Supplementary note: modelled substitutions in an antibody Fv against a COG4315 family lipoprotein

The target is a predicted lipoprotein of the COG4315 family from Cytophagales, and the sequence used here may be a single domain of it. The binder is an antibody Fv with a heavy and a light chain. All structures and binding outcomes in this note are computed; nothing has been measured. Residues are numbered sequentially along each chain.

Target sequence: MGKTLYGFKNDKFNKNNYTNQNAAHDAVWPIYETDQIVVPSTLDKNNFGSITLFGKKQLTYKGWPLYYFDQDGNTRGANKGISFPRAGVWPVVNKDIAAAPQ

Starting design: VH: EVKLVESGGGLVKPGGSLKLSCAASGFSVDNYPMSWVRQTADKRLEWVASILFANLEYYSGSVKGRFTISRDIARNILYLQMSSLRSEDTAMYYCARNTLRGPWFDYWGQGTLVTVSA VL: DVVVTQTPLSLPVSLGDQASISCRSSQSVLASGGNNYFEWYLQKPGQSPKLLIYKISNRASGVPDRFSGSGSGTDFTLKISRVEAEDLGVYYCFQRGSDTDTFGGGTKLEIK

The two are predicted to dock like this:
């Protein structure tokens, strides 16, 4: 895949505080959906979990619900979401990220 | 049709308080970042505050600690609570919607005038 | 804090002239993620500001092709190839920052 994965600053451990079922809103930061455990190769496989919201399964890493940023498209290594809408709101998830707060 | 209508401006003495409202229609204020921008008599524009997803708030240095941006999702209204007002806060205050893509400000209201004078 | 310096403050022109407006920012717009959050707005008398250019060089819908934006890093330029009466007003550049947003000081385009 190669697409950058993000967390949301105001999420909690295994809790998505962003997605609200408005199509335009949710499409900016689509959730990383999975029907099974398919893990990004750059992350530690032992730190994945999942949550269920609105009938879909979202992959988590160290408790961070995972998202894409729509404006990255399918471009490998794109990370435009690190500054949209402002820096620090959507941190990139790497293997050494601190666990999401409880 | 997206529409933004500001109200609540007026004359206030230094040190006073005023609450501005921005009634939104054509979208929900929960689904878009929103901002206040002001214009002083010399025509300078100054960003004042923004409210983002999950009520993340950002303020210019000139108003931080004195102004509070907030919203009422059920009524679809953006607010700016102003306190400790100073003469340099005199301006036309615009409500603006921030985009989910592309340019930062896509819709602006007509503005409401705040005058801070002894 | 980000400082955006816009020049000139006043730009008198004759109709049909080329006009050029410059902005210089204290912080590069290419700092992270390759984002190019630099924009131009026009405010005509009695109106709210209106978008002309976003992401440095993209014209907003309905903006004539006589308007062009360019620049990189910290230096940005708006050009109007042939000024028309409807182009008169105050032009502002704008940069989105990490914590704050910053407008340039404005350039009044007027008939000399």
């Amino acid at each position: 895949m190669g697409k950058t994965l993000y967390g949301f600053k105001n999420d909690k451990f295994n809790k998505n505080n962003y997605t609200n079922q408005n199509a335009a809103h949710d499409a900016v930061w689509p959730i990383y959906e999975t029907d099974q455990i398919v893990v990004p190769s750059t992350l530690d496989k032992n730190n994945f979990g999942s949550i269920t919201l609105f009938g879909k399964k979202q992959l988590t890493y160290k408790g961070w619900p995972l998202y894409y940023f729509d404006q990255d498209g399918n471009t490998r290594g794109a990370n435009k979401g690190i500054s949209f809408p402002r820096a620090g709101v959507w941190p990139v998830v790497n293997k050494d990220i601190a666990a999401a707060p409880q | 049709e997206v529409k933004l209508v500001e109200s609540g401006g007026g004359l206030v003495k230094p040190g006073g308080s005023l609450k501005l409202s921005c009634a939104a229609s054509g979208f929900s204020v929960d689904n878009y970042p929103m901002s206040w921008v002001r214009q002083t008599a010399d025509k300078r524009l100054e960003w004042v505050a923004s409210i983002l997803f999950a009520n993340l708030e950002y303020y210019s240095g000139s108003v931080k600690g004195r102004f509070t941006i907030s919203r009422d999702i059920a009524r679809n209204i953006l607010y700016l609570q102003m306190s400790s007002l100073r003469s340099e806060d005199t301006a036309m205050y615009y409500c603006a919607r921030n985009t989910l893509r592309g340019p930062w400000f896509d819709y602006w209201g007509q503005g409401t005038l705040v005058t801070v004078s002894a | 804090d980000v400082v955006v310096t816009q020049t000139p403050l006043s730009l008198p022109v004759s109709l049909g002239d080329q006009a050029s407006i410059s902005c210089r920012s204290s912080q590069s717009v290419l700092a992270s993620g390759g984002n190019n959050y630099f924009e131009w707005y026009l405010q005509k008398p009695g109106q709210s500001p209106k978008l002309l250019i976003y992401k440095i060089s993209n014209r907003a819908s309905g903006v004539p092709d006589r308007f062009s934006g360019s620049g990189s890093g910290t230096d940005f330029t708006l050009k109007i190839s042939r000024v028309e009466a409807e182009d008169l007003g105050v032009y502002y550049c704008f940069q989105r920052g990490s914590d704050t947003d910053t407008f340039g000081g404005g350039t009044k385009l007027e008939i000399k």

The site on the target combines helical residues (Ala24, His25, Val28, Asp70, Gln71, Lys80, Ser83) with loop residues (Phe8, Lys9, Asn10, Tyr18, Asn22, Phe69, Asn79, Phe84, Pro85, Arg86, Ala87, Val89). It therefore offers aromatic and aliphatic surface, polar groups and charges of both signs.

In the starting model, heavy Phe53 packs against the target's Phe8, Tyr18, His25 and Pro85, while heavy Leu100 lies against Ala24 and Val28. Heavy Arg101 forms a salt bridge with the target's Asp70, and light Asp101 forms one with the target's Arg86. Each round below is compared with the incumbent, the best design up to that point.

1. The substitution is lysine in place of light Arg96, in CDR-L3. The arginine makes only slight contact with the target's Phe84 and Pro85. Against the incumbent, the lysine variant is predicted to win on affinity, and it becomes the new incumbent. Lys96 packs against Phe84 and Pro85, and its side chain hydrogen-bonds to the backbone of Pro85, although it sits near the like-charged Arg86. Since lysine and arginine are both positive, the fuller contact is a likelier reason than charge.

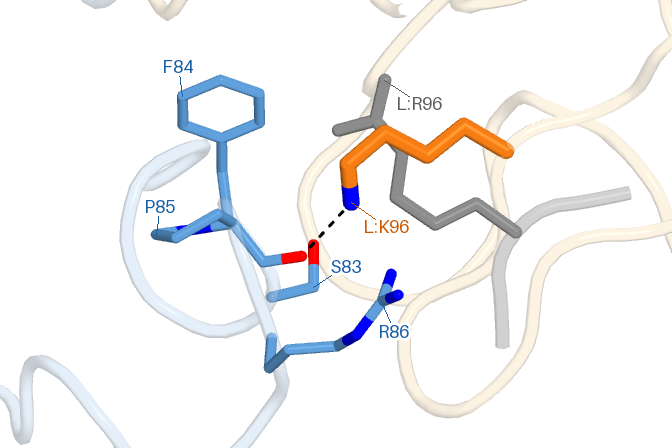
Lysine in place of light Arg96 (orange; old side chain gray), with the target's Ser83, Phe84, Pro85 and Arg86 in blue. Only one of the repeated predictions is pictured each time, with dashes for its possible hydrogen bonds; some don't hold up in repeat predictions, and the text doesn't count them.

2. The substitution is histidine in place of heavy Asn31, in CDR-H1. The asparagine packs against the target's Asn22. The change is predicted to make no real difference to binding, and the incumbent stays. His31 still packs against Asn22 and adds a hydrogen bond to it, while light Asn35 gains packing on the target's Lys80. Both side chains are polar, which may be why this polar spot accepts either.

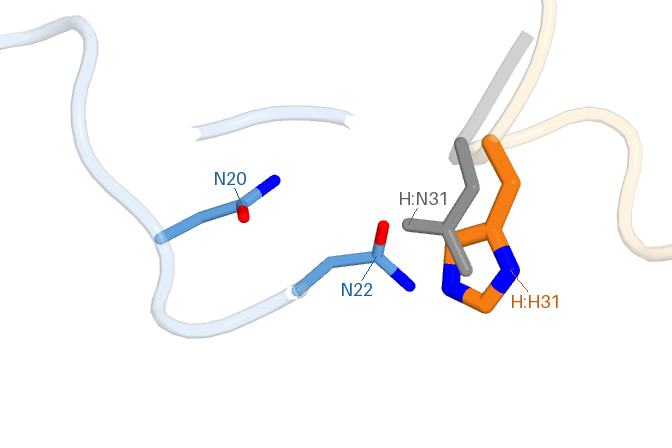
Histidine in place of heavy Asn31, with the target's Asn20 and Asn22.

3. The substitution is tryptophan in place of heavy Tyr58, in CDR-H2. The tyrosine packs against the target's Arg86. Following this change, the binder is expected to bind the target as tightly as the incumbent, which is retained. Trp58 keeps the contact with Arg86 and reaches Val89, and light Asn35 gains packing on Lys80 and Phe84. One large aromatic side chain replaces another, which may explain the small effect.

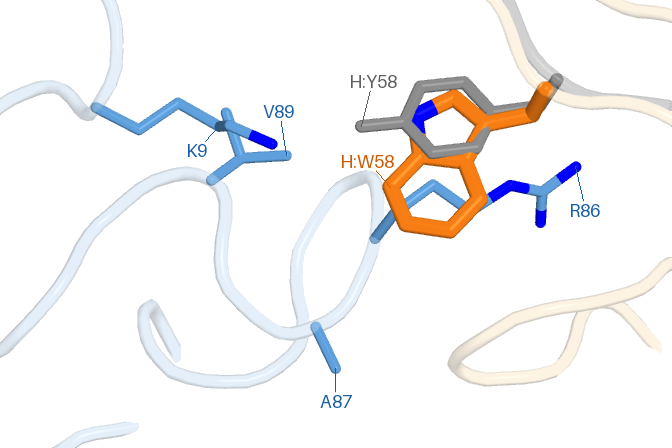
Tryptophan in place of heavy Tyr58, with the target's Lys9, Arg86, Ala87 and Val89.

4. Two substitutions come together: tyrosine in place of heavy Phe53, in CDR-H2, and asparagine in place of light Gly33, in CDR-L1. Phe53 packs against the target's Phe8, Tyr18, His25, Pro85, Val89 and Trp90; Gly33 only grazes Asn79, Lys80 and Ile82. Against the incumbent, the double variant is predicted to lose heavily on affinity, and it is set aside. Tyr53 keeps most of its packing, without Val89, and hydrogen-bonds to Trp90. Asn33 packs against Phe69 and Phe84 and hydrogen-bonds to Gln71. Elsewhere, heavy Leu100 and Arg101 lose their packing on Val28. The contacts, many of them gains, do not explain so large a loss, and the pair cannot be separated.

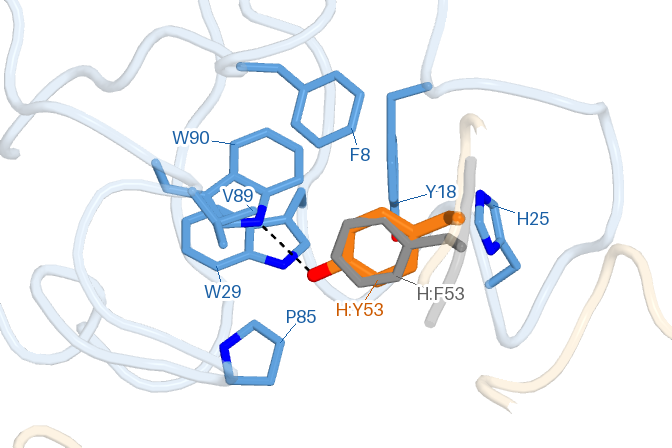
Tyrosine in place of heavy Phe53, with the target's Phe8, Tyr18, His25, Trp29, Pro85, Val89 and Trp90.

5. The substitution is glutamine in place of heavy Tyr58, which packs against the target's Arg86. The change is predicted to impair binding, and the incumbent stays. Gln58 still packs against Arg86, but heavy Phe53 loses its contact with Val89. Glutamine gives up the aromatic ring and shows no hydrogen bond in return, a plausible reason for the loss.

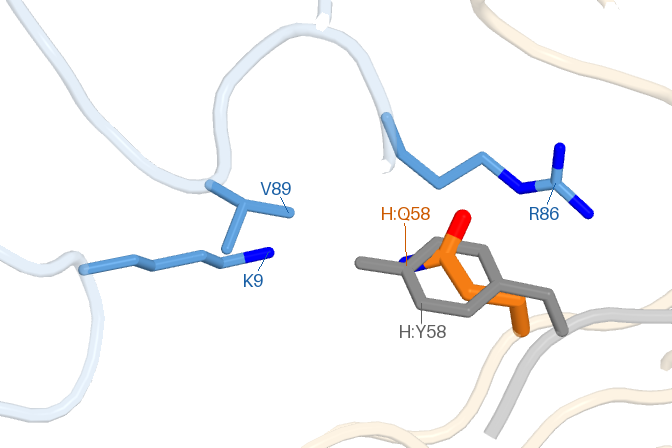
Glutamine in place of heavy Tyr58, with the target's Lys9, Arg86 and Val89.

6. Two substitutions come together: tyrosine in place of heavy Leu52, in CDR-H2, and isoleucine in place of heavy Leu100, in CDR-H3. Leu52 packs against the target's Pro85; Leu100 packs against Val28, Phe84 and Pro85. Following these changes, the binder is predicted to bind the target more tightly, and the double variant becomes the incumbent. Tyr52 stays on Pro85, while Ile100 keeps Val28 and Phe84 but leaves Pro85. Heavy Asp30 and Asn31 now hydrogen-bond to Asn22, and heavy Phe53 gives up Phe8 and Pro85. The new polar contacts with Asn22 may help, but the model does not show which substitution matters.

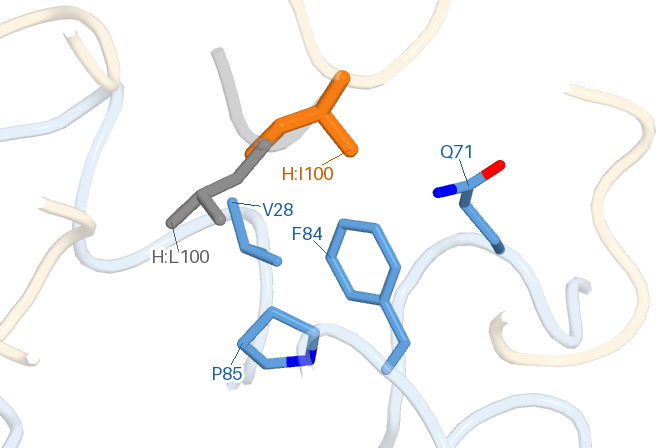
Isoleucine in place of heavy Leu100, with the target's Val28, Gln71, Phe84 and Pro85.

7. Two substitutions come together: phenylalanine in place of heavy Tyr52 and tyrosine in place of heavy Phe53. Tyr52 packs against the target's Pro85; Phe53 packs against Tyr18, Ala24, His25 and Val28. Against the incumbent, this variant is predicted to tie on affinity, so nothing is carried forward. Phe52 remains on Pro85, and Tyr53 keeps all its partners except Ala24. Heavy Trp47 gains packing on Arg86, while light Gly33 loses a backbone hydrogen bond to Ser83. Both positions keep an aromatic ring, which probably accounts for the tie.

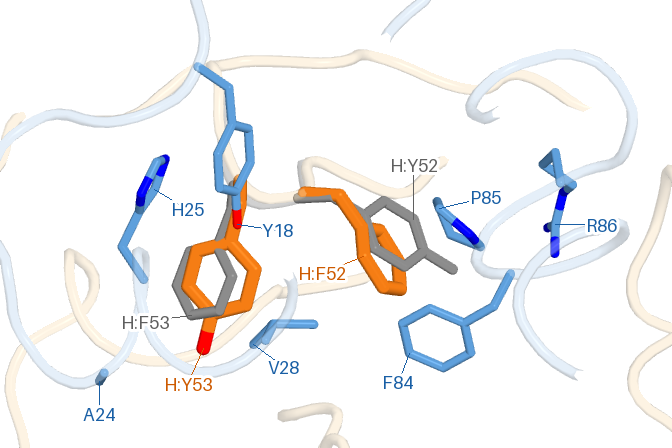
Phenylalanine in place of heavy Tyr52 and tyrosine in place of heavy Phe53, with the target's Tyr18, Ala24, His25, Val28, Phe84, Pro85 and Arg86.

8. The substitution is arginine in place of heavy Tyr58, which packs against the target's Pro85 and Arg86. The change is predicted to impair binding severely, and the incumbent stays. Arg58 still packs against both residues, and its side chain hydrogen-bonds to the backbone of Pro85. Heavy Phe53 loses Tyr18, and heavy Ala54 loses a backbone hydrogen bond to His25. The likely reason is repulsion, since the new positive charge lies against the target's own Arg86.

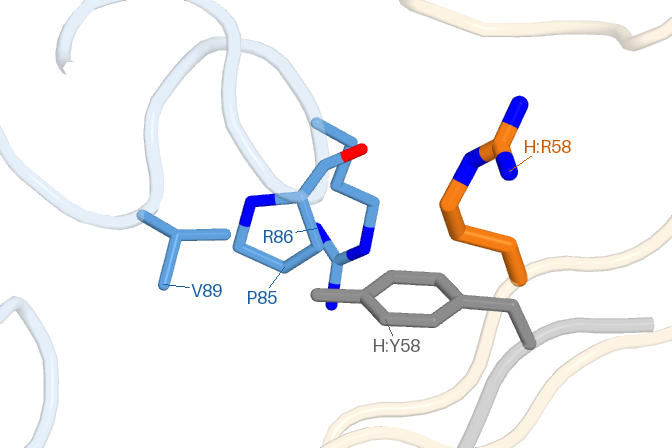
Arginine in place of heavy Tyr58, with the target's Pro85, Arg86 and Val89.

9. Two substitutions come together: asparagine in place of heavy Asp30, in CDR-H1, and isoleucine in place of heavy Phe53. Asp30 hydrogen-bonds to the target's Asn22; Phe53 packs against Tyr18, Ala24, His25 and Val28. Following these changes, the binder is predicted to bind the target far less tightly, and the incumbent stays. The model places neither new side chain with confidence, so no replacement contacts can be described. Losing the aromatic ring at position 53 may contribute, but the two effects cannot be separated.

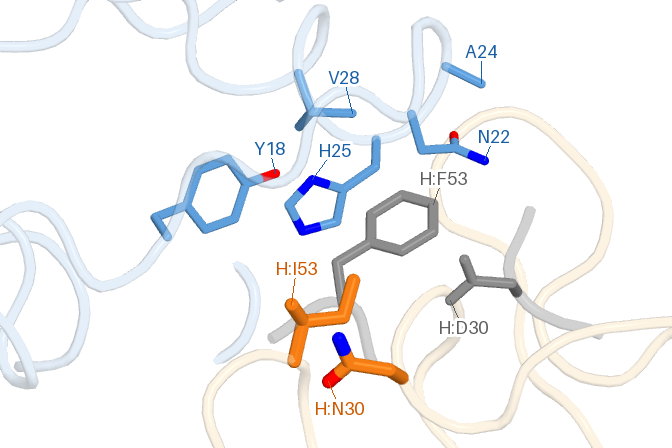
Asparagine in place of heavy Asp30 and isoleucine in place of heavy Phe53, with the target's Tyr18, Asn22, Ala24, His25 and Val28.

10. Two substitutions come together in CDR-L1: aspartate in place of light Ala31 and phenylalanine in place of light Tyr37. Ala31 hydrogen-bonds through its backbone to the target's Ser83; Tyr37 hydrogen-bonds to Gln71 and packs against Phe84. Against the incumbent, the pair is predicted to tie on affinity and is not kept. Asp31 hydrogen-bonds to Ser83 through its side chain, and Phe37 keeps Phe84 but loses Gln71. Most of the local contact survives, which may be why little changes.

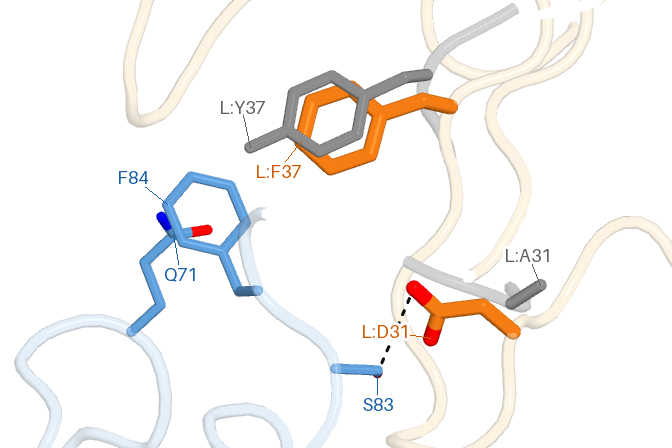
Aspartate in place of light Ala31 and phenylalanine in place of light Tyr37, with the target's Gln71, Ser83 and Phe84.

11. The substitution is leucine in place of light Asn35, in CDR-L1. The asparagine makes only marginal contact with the target's Gln71 and Phe84. The change is predicted to strengthen binding, and the variant becomes the incumbent. Leu35 packs against Phe69, Gln71, Lys80 and Phe84, although heavy Phe53 loses Tyr18 and light Gly33 loses a backbone hydrogen bond to Ser83. A nonpolar side chain plausibly suits the two phenylalanines better than a polar one.

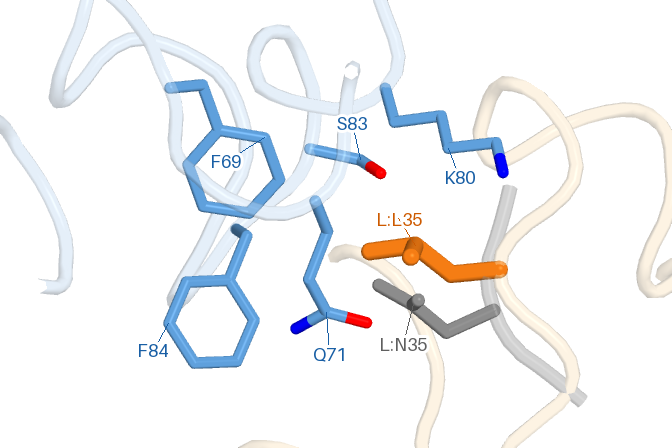
Leucine in place of light Asn35, with the target's Phe69, Gln71, Lys80, Ser83 and Phe84.

12. Two substitutions come together: aspartate in place of heavy Asn31 and phenylalanine in place of light Tyr37. Asn31 hydrogen-bonds to the target's Asn22; Tyr37 hydrogen-bonds to Gln71 and packs against Phe84. Following these changes, the binder is expected to bind the target as tightly as the incumbent, which stays. Asp31 keeps the bond to Asn22 and also packs against Ala24, while Phe37 retains only Phe84. The preserved contacts may offset the lost bond to Gln71.

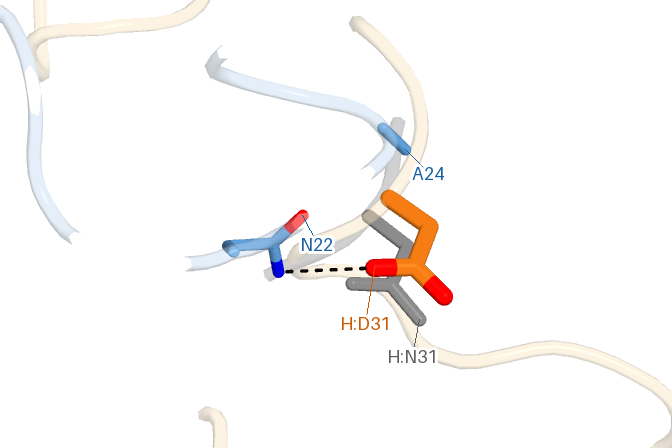
Aspartate in place of heavy Asn31, with the target's Asn22 and Ala24.

13. The substitution is asparagine in place of heavy Tyr58, which packs against the target's Pro85 and Arg86. Against the incumbent, the asparagine variant is predicted to tie on affinity, and it is not adopted. Asn58 leaves Pro85 but packs against Arg86 and hydrogen-bonds to it; heavy Leu56 gains Val89. The new hydrogen bond may compensate for the missing ring.

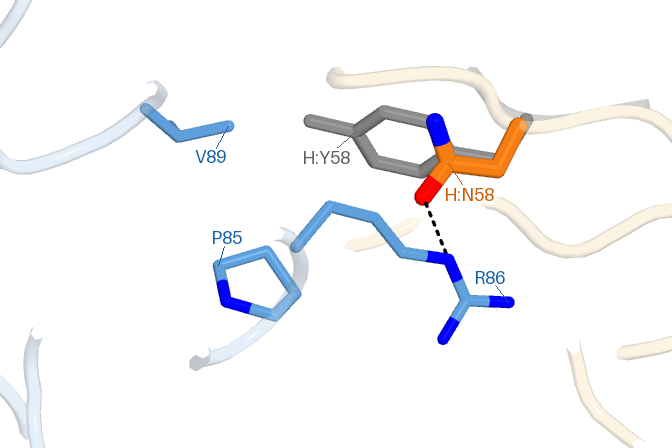
Asparagine in place of heavy Tyr58, with the target's Pro85, Arg86 and Val89.

14. Two substitutions come together: leucine in place of heavy Pro103, in CDR-H3, and lysine in place of light Ser98, in CDR-L3. Pro103 has no steady contact with the target; Ser98 shares a backbone-to-backbone hydrogen bond with Ala87. The pair is predicted to make no real difference to binding, and the incumbent stays. Leu103 packs against Phe84 and Pro85, but Lys98 merely skims Arg86 and Ala87, and heavy Ile100 loses Val28. Gains and losses may simply cancel.

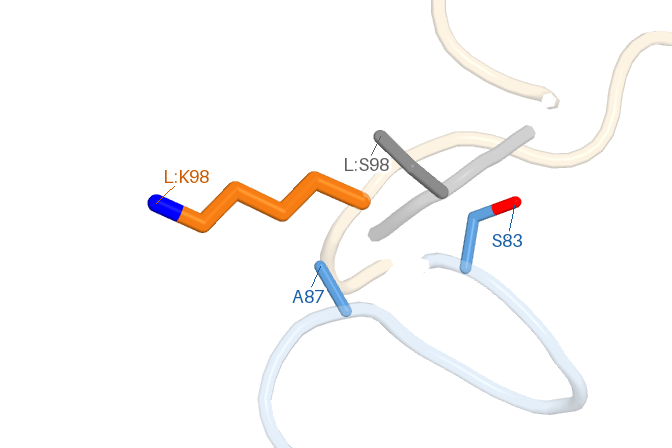
Lysine in place of light Ser98, with the target's Ser83 and Ala87.

15. The substitution is tyrosine in place of heavy Leu56, in CDR-H2, which packs against the target's Phe8. Following this change, the binder is predicted to bind the target less tightly, and the incumbent stays. Tyr56 moves to Val89 and loses Phe8. Heavy Tyr52 gains a hydrogen bond to Trp29, while light Tyr37 loses its own to Gln71. The larger, more polar side chain may fit less well beside Phe8.

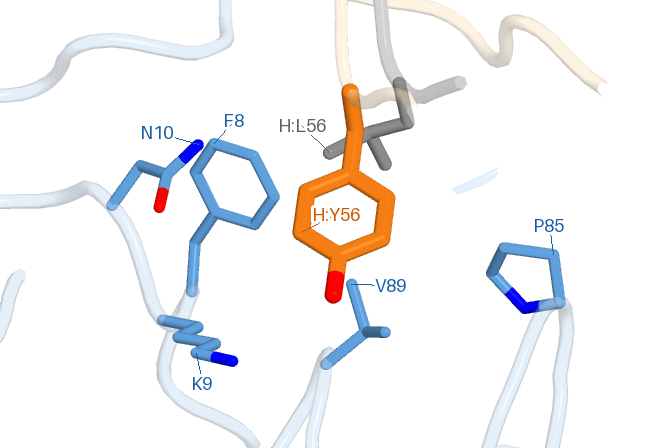
Tyrosine in place of heavy Leu56, with the target's Phe8, Lys9, Asn10, Pro85 and Val89.

The best design overall is the incumbent from round 11, carrying light Lys96, heavy Tyr52, heavy Ile100 and light Leu35. It is predicted to bind far better than the starting design.

Final design: VH: EVKLVESGGGLVKPGGSLKLSCAASGFSVDNYPMSWVRQTADKRLEWVASIYFANLEYYSGSVKGRFTISRDIARNILYLQMSSLRSEDTAMYYCARNTIRGPWFDYWGQGTLVTVSA VL: DVVVTQTPLSLPVSLGDQASISCRSSQSVLASGGLNYFEWYLQKPGQSPKLLIYKISNRASGVPDRFSGSGSGTDFTLKISRVEAEDLGVYYCFQKGSDTDTFGGGTKLEIK

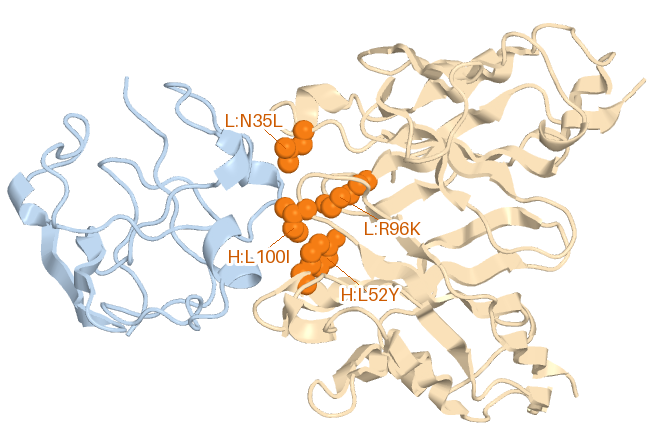
The whole final complex, target pale blue and binder pale orange, with the side chains that differ from the start as orange spheres.

The predictions favor a binder that treats this site as a greasy surface edged with charge. Around the target's Phe69 and Phe84, light position 35 wants a nonpolar side chain such as leucine, and light position 96 favors lysine over arginine. Tyrosine at heavy 52 and isoleucine at heavy 100 are favored as a pair, with their separate shares unknown. Heavy 53 appears to want an aromatic ring: isoleucine appears only in a much weaker pair, and tyrosine appears in one level pair and one much weaker one. Heavy 56 favors leucine over tyrosine. Beside the target's Arg86, heavy 58 accepts tyrosine, tryptophan or asparagine, but glutamine is worse and arginine is the change to avoid. Heavy 31 tolerates several polar side chains near Asn22, the aspartate result coming from a pair. The salt bridges from heavy Arg101 to the target's Asp70 and from light Asp101 to its Arg86 persist in the final model; neither is tested here, so keeping them is simply the cautious choice.